# Editing a minibinder against a bacterial DUF952 domain protein

The binder covers a largely nonpolar surface on a bacterial DUF952 domain-containing protein: a proline-rich loop, the short helix that follows it, and a neighbouring loop bearing a tyrosine and a glutamate. All structures and outcomes here are computed, and no binding has been measured.

Target: MRSAMSNEPMSSDSPSIVCKIATQQQWEQMQATGKLPPAPIDVADGFIHLSTEQQVPGTLAVHFAGQSGLVVLHIRVTDIEENLRWEKSRGGELFPHLYAELPVSAVERAESVSA

Starting design, a helical minibinder of 94 residues: QRRRRLRSARFRRMMLFAAELFTELYYGELFDDPEAYEEIFRRILEKVGDIEKAREFIEKMYEYFAEAYENNERLLELFTRMYEELMALVEAAQ

Computed backbone of the complex, before any changes:
Amino acid sequence: MRSAMSNEPMSSDSPSIVCKIATQQQWEQMQATGKLPPAPIDVADGFIHLSTEQQVPGTLAVHFAGQSGLVVLHIRVTDIEENLRWEKSRGGELFPHLYAELPVSAVERAESVSA
Amino acid sequence: QRRRRLRSARFRRMMLFAAELFTELYYGELFDDPEAYEEIFRRILEKVGDIEKAREFIEKMYEYFAEAYENNERLLELFTRMYEELMALVEAAQ
């Protein structure tokens, strides 16, 4: 078992999709400029916070409760994996963190949601 | 290899404050607006208390974000611009 300093998922067991929960405004700006605009928490931490598809409901409940106008962006891992790291957060669970800008071309689909 | 920096809760709150200032410049497209930097500088002074502490905060903010974004040429360029403009205001206020 390796430490969480690099990509931790096994290649054969790695998810093919990770998700970014964004506001509709962030998604619209991303489409206009080609890249996800910086969000304060991502800027403060130095990486883009992502979730697995399985983690999305928990992330919405804990961090986005009561918010409308959200979009779940489904991101192809193969487009970002060079800069993707799986790191422990509070609670010890591994979450995907992207140490690069997120291009709109990596978005496979966008799904409107409410938390 | 990226190095993780272990910092106090106060440091983390201050870096979030800095990140919010940066994103305001970014979303408002204000990196070329001198009045935006003057307003941000006033908010920094109000937060930290005096010009000497403002200088220290701006230097630490830049050190932190320059390391965090060393491989993101575009955002590093914008952080550097923010740093340079704010330090010019520190120097003008001395």
């Amino acid at each position: 078992m390796r430490s969480a300093m690099s990509n931790e998922p096994m290649s054969s067991d790695s998810p093919s999709i990770v998700c970014k929960i964004a506001t509709q405004q962030q998604w619209e700006q991303m489409q206009a400029t080609g890249k996800l605009p910086p969000a304060p928490i991502d800027v403060a931490d130095g990486f883009i916070h992502l979730s697995t598809e399985q983690q999305v409901p928990g992330t919405l409940a804990v961090h986005f409760a009561g918010q409308s106008g959200l979009v779940v962006l489904h991101i192809r891992v193969t487009d970002i994996e060079e800069n993707l790291r799986w790191e422990k957060s509070r609670g010890g669970e591994l979450f995907p963190h992207l140490y690069a800008e997120l291009p709109v071309s990596a978005v496979e689909r966008a799904e409107s949601v409410s938390a | 290899q990226r190095r993780r920096r272990l910092r106090s809760a106060r440091f983390r709150r201050m870096m979030l404050f800095a990140a919010e200032l940066f994103t305001e410049l970014y979303y408002g497209e204000l990196f070329d607006d001198p009045e935006a930097y003057e307003e941000i500088f006033r908010r920094i002074l109000e937060k930290v208390g005096d010009i000497e502490k403002a200088r220290e905060f701006i230097e630490k903010m830049y050190e932190y974000f320059a390391e965090a974004y060393e491989n993101n040429e575009r955002l590093l360029e914008l952080f550097t611009r923010m740093y340079e403009e704010l330090m010019a205001l520190v120097e003008a206020a001395q």

Initially, the binder's first helix lies across target P37, P38, P40, V43 and A44. Its third and fourth helices also reach V43, and binder N72 hydrogen-bonds to target E101. Each trial edits the best design so far and is compared with it. Edited positions always belong to the binder.

## M14D

M14D gives a large predicted loss. M14, in the first helix, has no stable contact with the target, and the variant cannot be placed reliably. Contacts do not explain this, though aspartate is a poor helix former and may disturb the fold.

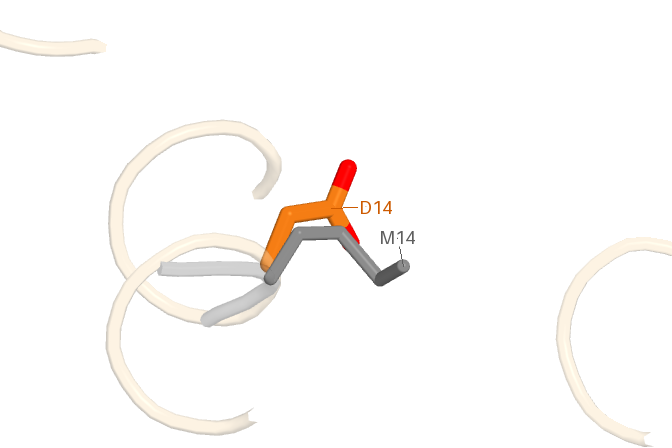
M14D overlaid on the earlier pose, with the old side chain gray and the new one orange; target residues, blue in close-ups, are too distant to appear. Dashes in these pictures mark polar contacts in a single prediction; the text follows the consensus of the predictions, so the two can differ.

## A19I

A19I comes out behind in the prediction. The first-helix alanine nestles against target P40, V43 and A44, whereas isoleucine leaves the binding mode uncertain. A branched side chain probably needs more room than this spot offers.

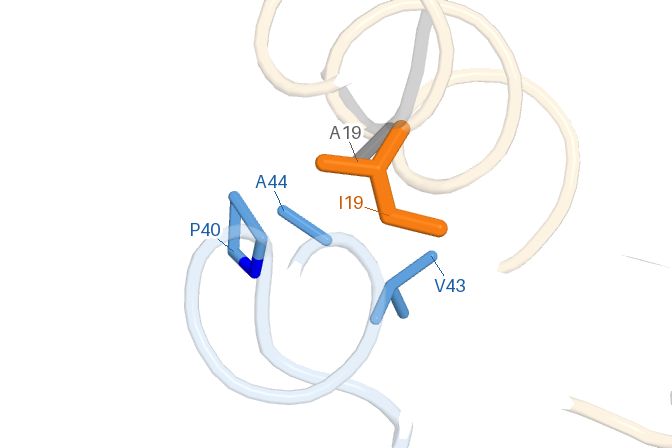
A19I overlaid on the earlier pose, with target P40, V43 and A44.

## L16P

The predicted effect of L16P is strongly negative. L16 rests on target P40 and A44, and with proline no dependable complex emerges. Proline lacks leucine's reach and a backbone hydrogen-bond donor, so it may kink the first helix.

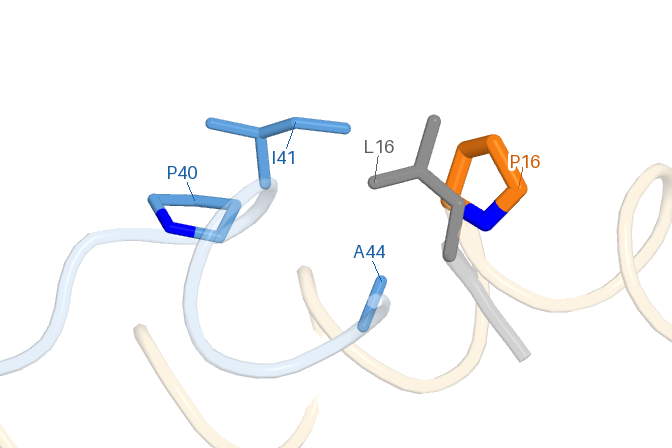
L16P overlaid on the earlier pose, with target P40, I41 and A44.

## L16N

L16N falls far behind in the prediction. Asparagine puts a polar amide where leucine meets target P40 and A44, and the placement becomes unreliable. These nonpolar side chains would offer little to compensate for the water an amide must shed.

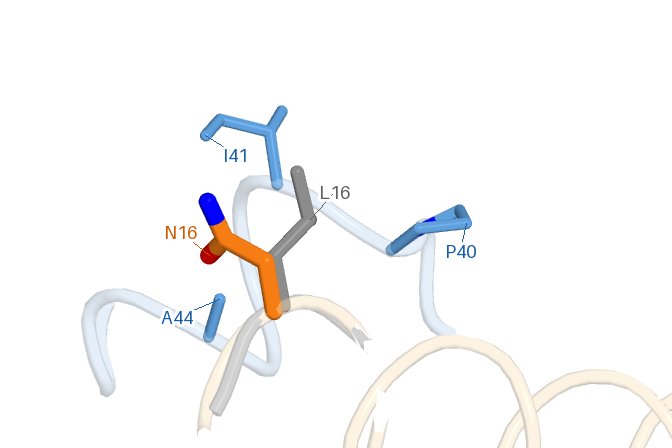
L16N overlaid on the earlier pose, with target P40, I41 and A44.

## F22R

F22R brings a large predicted loss. The first-helix phenylalanine lies against target V43, while the arginine variant has no trustworthy docking. Burying a charge beside valine is likely to be costly.

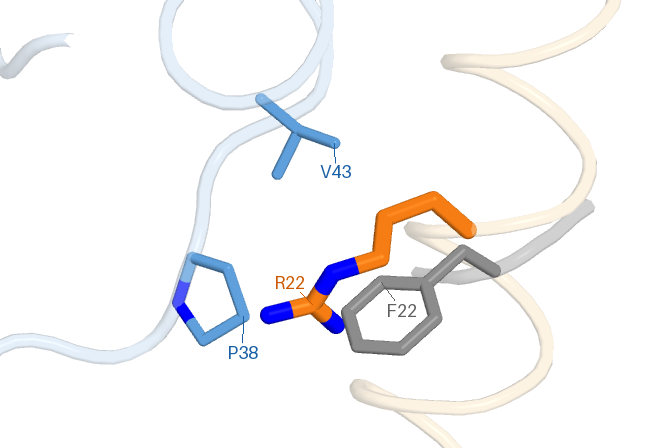
F22R overlaid on the earlier pose, with target P38 and V43.

## R74K

For R74K, the predicted effect is negative. R74, in the fourth helix, only grazes target E101, yet lysine leaves the pose in doubt. Since the charge is retained, arginine's reach or broad guanidinium group may matter, although so faint a contact is weak evidence.

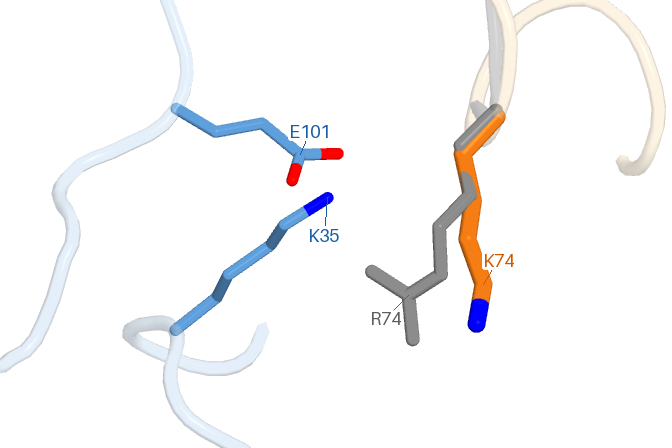
R74K overlaid on the earlier pose, with target K35 and E101.

## F22H

F22H produces a predicted loss. Histidine replaces the ring touching target V43 with a smaller, more polar one, and the modelled arrangement is uncertain. It fares less badly than arginine, perhaps because it preserves some aromatic surface.

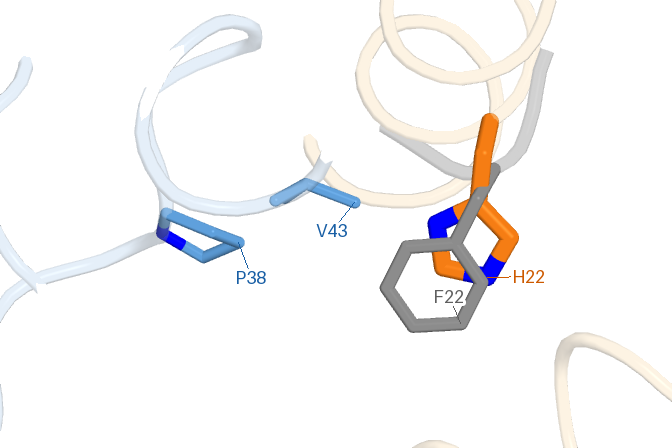
F22H, with target P38 and V43.

## L16K

L16K ends up behind in the prediction. Leucine's contact with target P40 and A44 gives way to an unresolved binding mode. The setback is smaller than with proline or asparagine, possibly because lysine suits a helix and has a nonpolar stem.

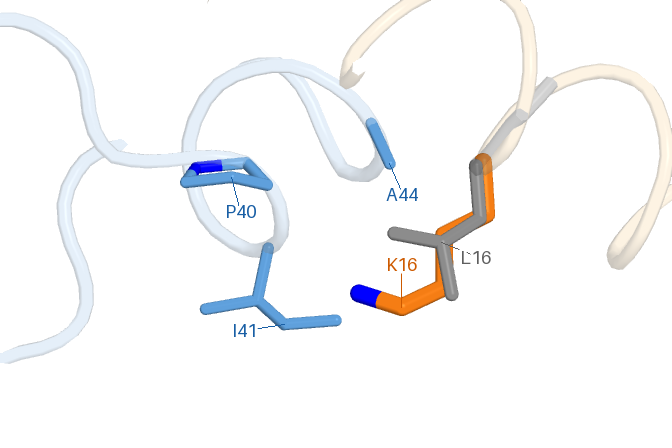
L16K overlaid on the earlier pose, with target P40, I41 and A44.

## L16F/F79Y

Together, L16F/F79Y give a predicted loss. Before the edits, L16 touches target P40 and A44, and fourth-helix F79 touches V43; afterwards, neither can be placed with confidence. The bulkier ring at 16 or the added hydroxyl at 79 could be responsible, and this trial cannot separate them.

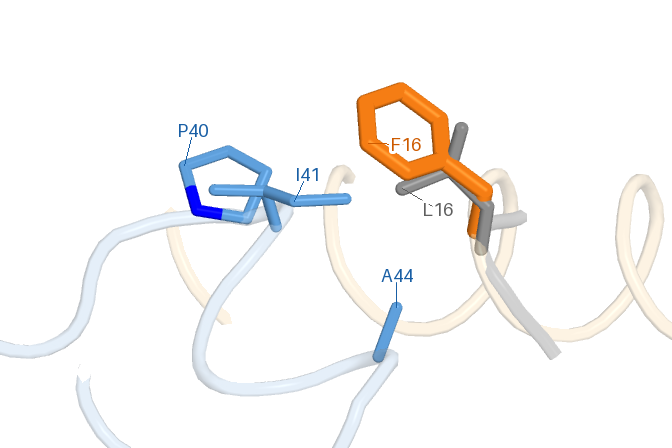
L16F, with target P40, I41 and A44.

## R74Y

R74Y has a strongly negative predicted effect. Tyrosine removes the positive charge near target E101, and no reliable pose remains. Its doing worse than lysine suggests that charge helps here, despite arginine's marginal contact.

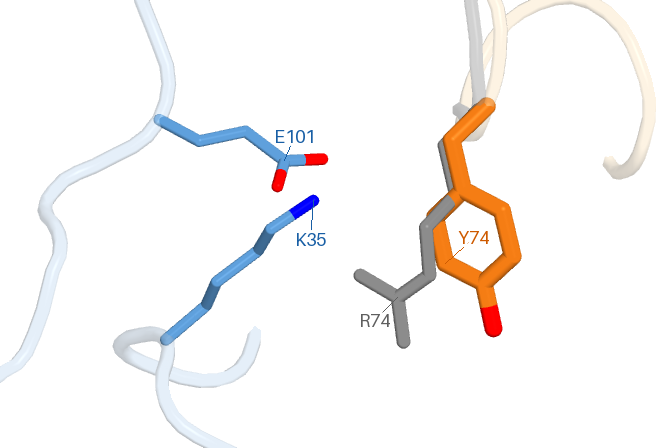
R74Y overlaid on the earlier pose, with target K35 and E101.

## L16G

With L16G, the predicted loss is large. Glycine leaves no side chain to cover target P40 and A44, and the docking is uncertain. Both the missing nonpolar surface and a more flexible helix could contribute.

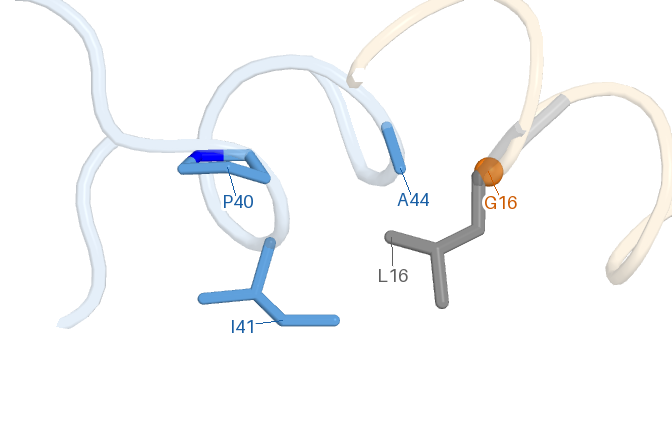
L16G overlaid on the earlier pose, with target P40, I41 and A44.

## Y26L

Y26L comes out far behind in the prediction. The first-helix tyrosine lies on target P37 and P38, while the leucine variant lacks a convincing placement. Aromatic faces pair well with proline rings, so hydrophobicity alone may be insufficient.

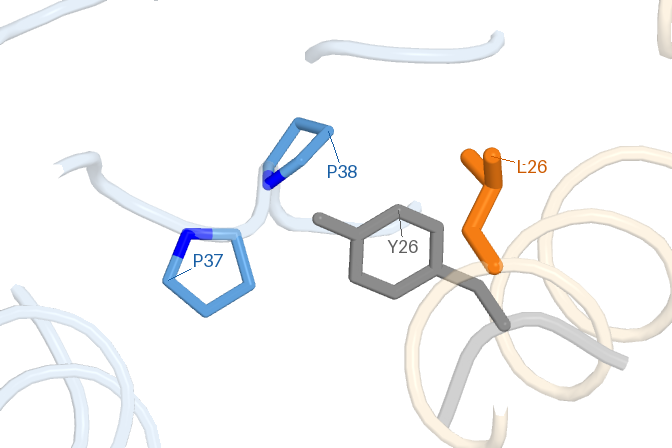
Y26L, with target P37 and P38.

## R2H/L75R

R2H/L75R yields a predicted gain. Near the binder's N-terminus, R2 touches target Y99, a contact that histidine does not keep. In the fourth helix, L75 has no lasting target contact, but arginine forms a salt bridge with E101. Binder Y27 also gains contact with target Q29. The charge pair is a plausible cause, though neither edit is tested alone. Both carry forward in the best design so far.

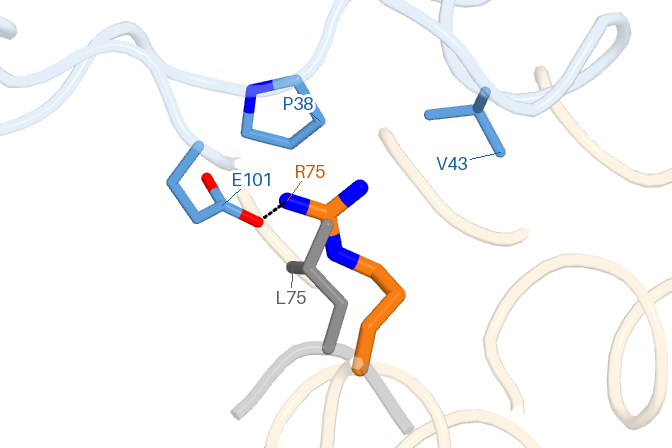
L75R, with target P38, V43 and E101.

## A19M

The prediction puts A19M far behind. Methionine replaces the alanine fitted against target P40, V43 and A44, and the complex is no longer well defined. Flexible methionine and branched isoleucine both lose, which suggests that size is the constraint.

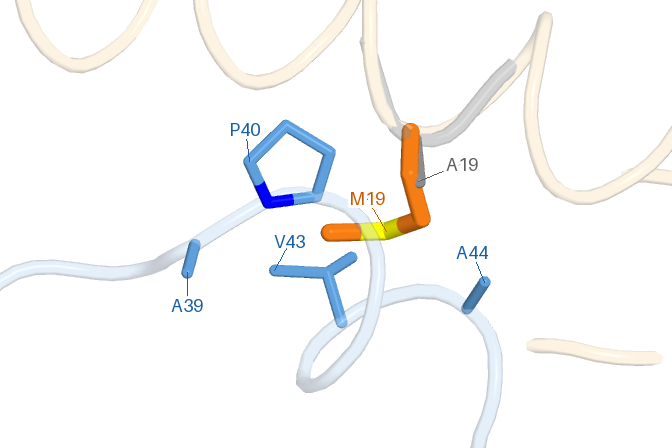
A19M overlaid on the earlier pose, with target A39, P40, V43 and A44.

## E91A

E91A leaves the prediction essentially unchanged. Neither glutamate nor alanine at this position, late in the fourth helix, engages the target consistently. Binder Y69 loses its nonpolar contact with target V43, without evident cost. The edit is not kept.

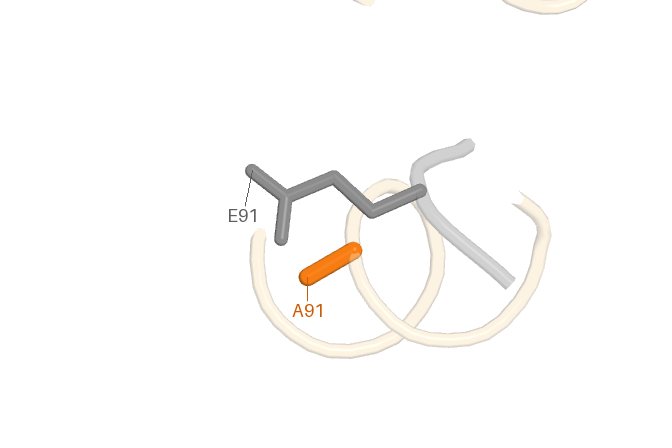
E91A, with no target residue near enough to draw.

## R75Y

R75Y delivers a large predicted gain. Arginine's salt bridge with target E101 is replaced by light tyrosine contacts with P38 and E101, and binder N72 loses its hydrogen bond to E101. A ring may suit the edge of the proline loop better than a charge, but these contacts do not account for the size of the gain. Y75 joins the best design so far.

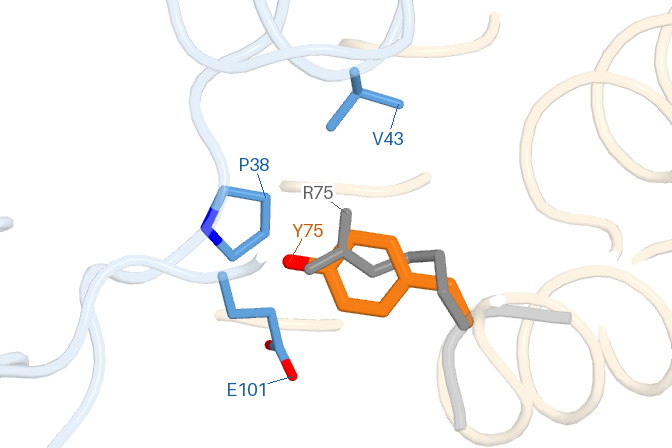
R75Y, with target P38, V43 and E101.

## N72F

The predicted effect of N72F is strongly negative. N72, in the loop before the fourth helix, now only brushes target E101, and phenylalanine leaves the pose unsettled. That contact explains little; the ring may crowd the interface or disfavor a turn that asparagine supports.

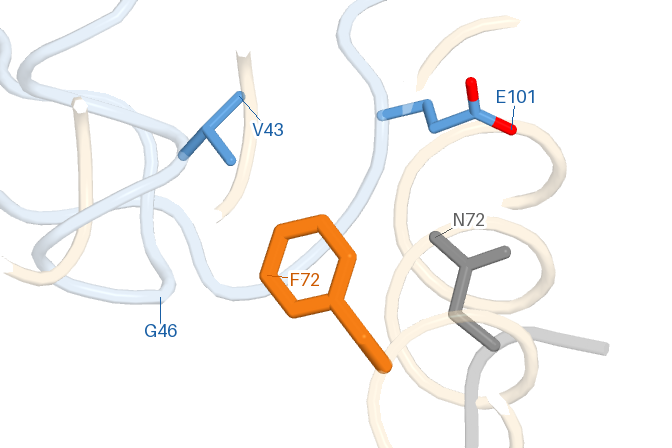
N72F overlaid on the earlier pose, with target V43, G46 and E101.

## Y69L

Y69L comes out ahead in the prediction. The third-helix tyrosine hydrogen-bonds to the backbone of target D42 and V43 and touches V43 and G46. Leucine keeps only the G46 contact, and the binder shifts. Binder Y26 now touches and hydrogen-bonds to target E101, and Y27 gains a backbone hydrogen bond with Q29. Meanwhile, binder L16 leaves target P40 and binder F79 leaves V43. The smaller side chain may let the binder settle more favorably, and L69 is carried forward.

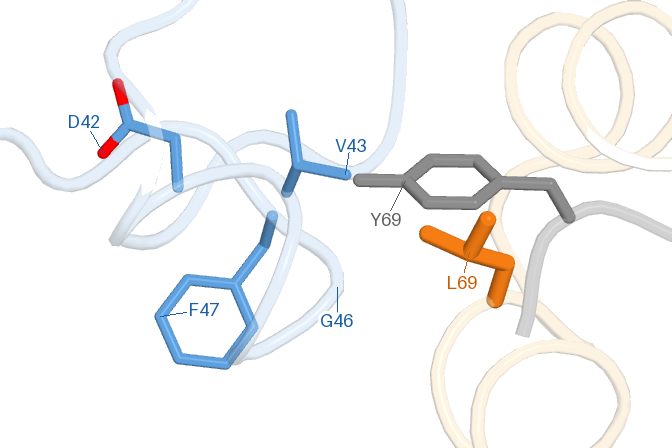
Y69L, with target D42, V43, G46 and F47.

## F22W

F22W results in a large predicted loss. Tryptophan keeps phenylalanine's contact with target V43 and adds P38. However, binder A19 loses contact with target A44, N72 loses a hydrogen bond to the G46 backbone, and R74 loses a salt bridge with E101. The larger ring appears to wedge other parts of the interface apart.

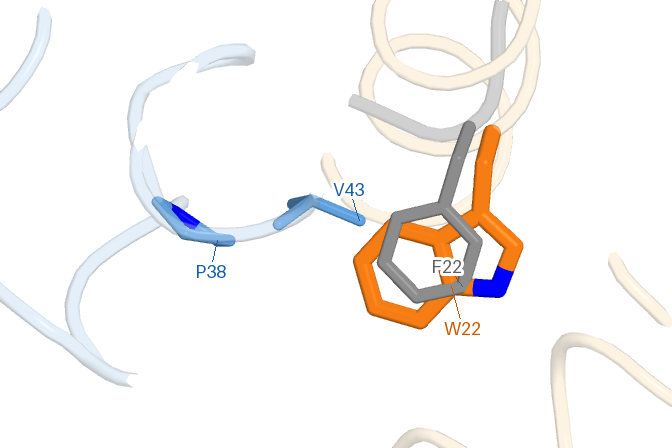
F22W, with target P38 and V43.

## The final design

The best design overall carries R2H/Y69L/L75Y relative to the start. It comes out far ahead of the starting design in the prediction, with a confidently modelled interface.

Final sequence: QHRRRLRSARFRRMMLFAAELFTELYYGELFDDPEAYEEIFRRILEKVGDIEKAREFIEKMYEYFAEALENNERYLELFTRMYEELMALVEAAQ

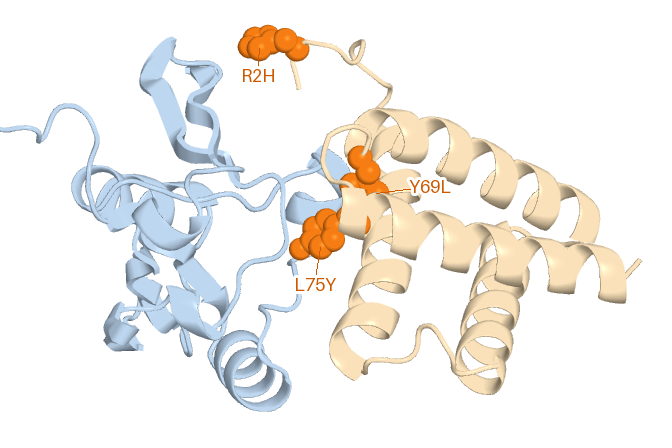
The final complex, with the target pale blue, the binder pale orange and side chains that differ from the start as orange spheres.

## What this target wants from a binder

The predictions favor close nonpolar coverage of the target from P37 to A44. Binder position 19 suits a small alanine against P40, V43 and A44. Position 22 suits phenylalanine against V43, with charged, polar and larger replacements all behind. Leucine, which finally touches target I41, is preferred at 16, and tyrosine at 26 covers P37 and P38 while hydrogen-bonding to E101. Binder T23, Y27, Y64 and F65 also contribute contacts but are untested.

Around target G46 and E101, the predictions favor leucine over tyrosine at binder position 69, asparagine at 72 for its hydrogen bond to the G46 backbone, and arginine at 74 for its salt bridge with E101. Position 75 does better with tyrosine, against P38 and E101, than with arginine.

The predictions disfavor added bulk at 19, 22 and 72, polar or helix-weakening residues at 16, aspartate at 14, and leucine in place of the ring at 26. A residue's own contacts are an incomplete guide: giving up a salt bridge or hydrogen bonds can accompany a predicted gain, while an added contact can come at the expense of the wider fit.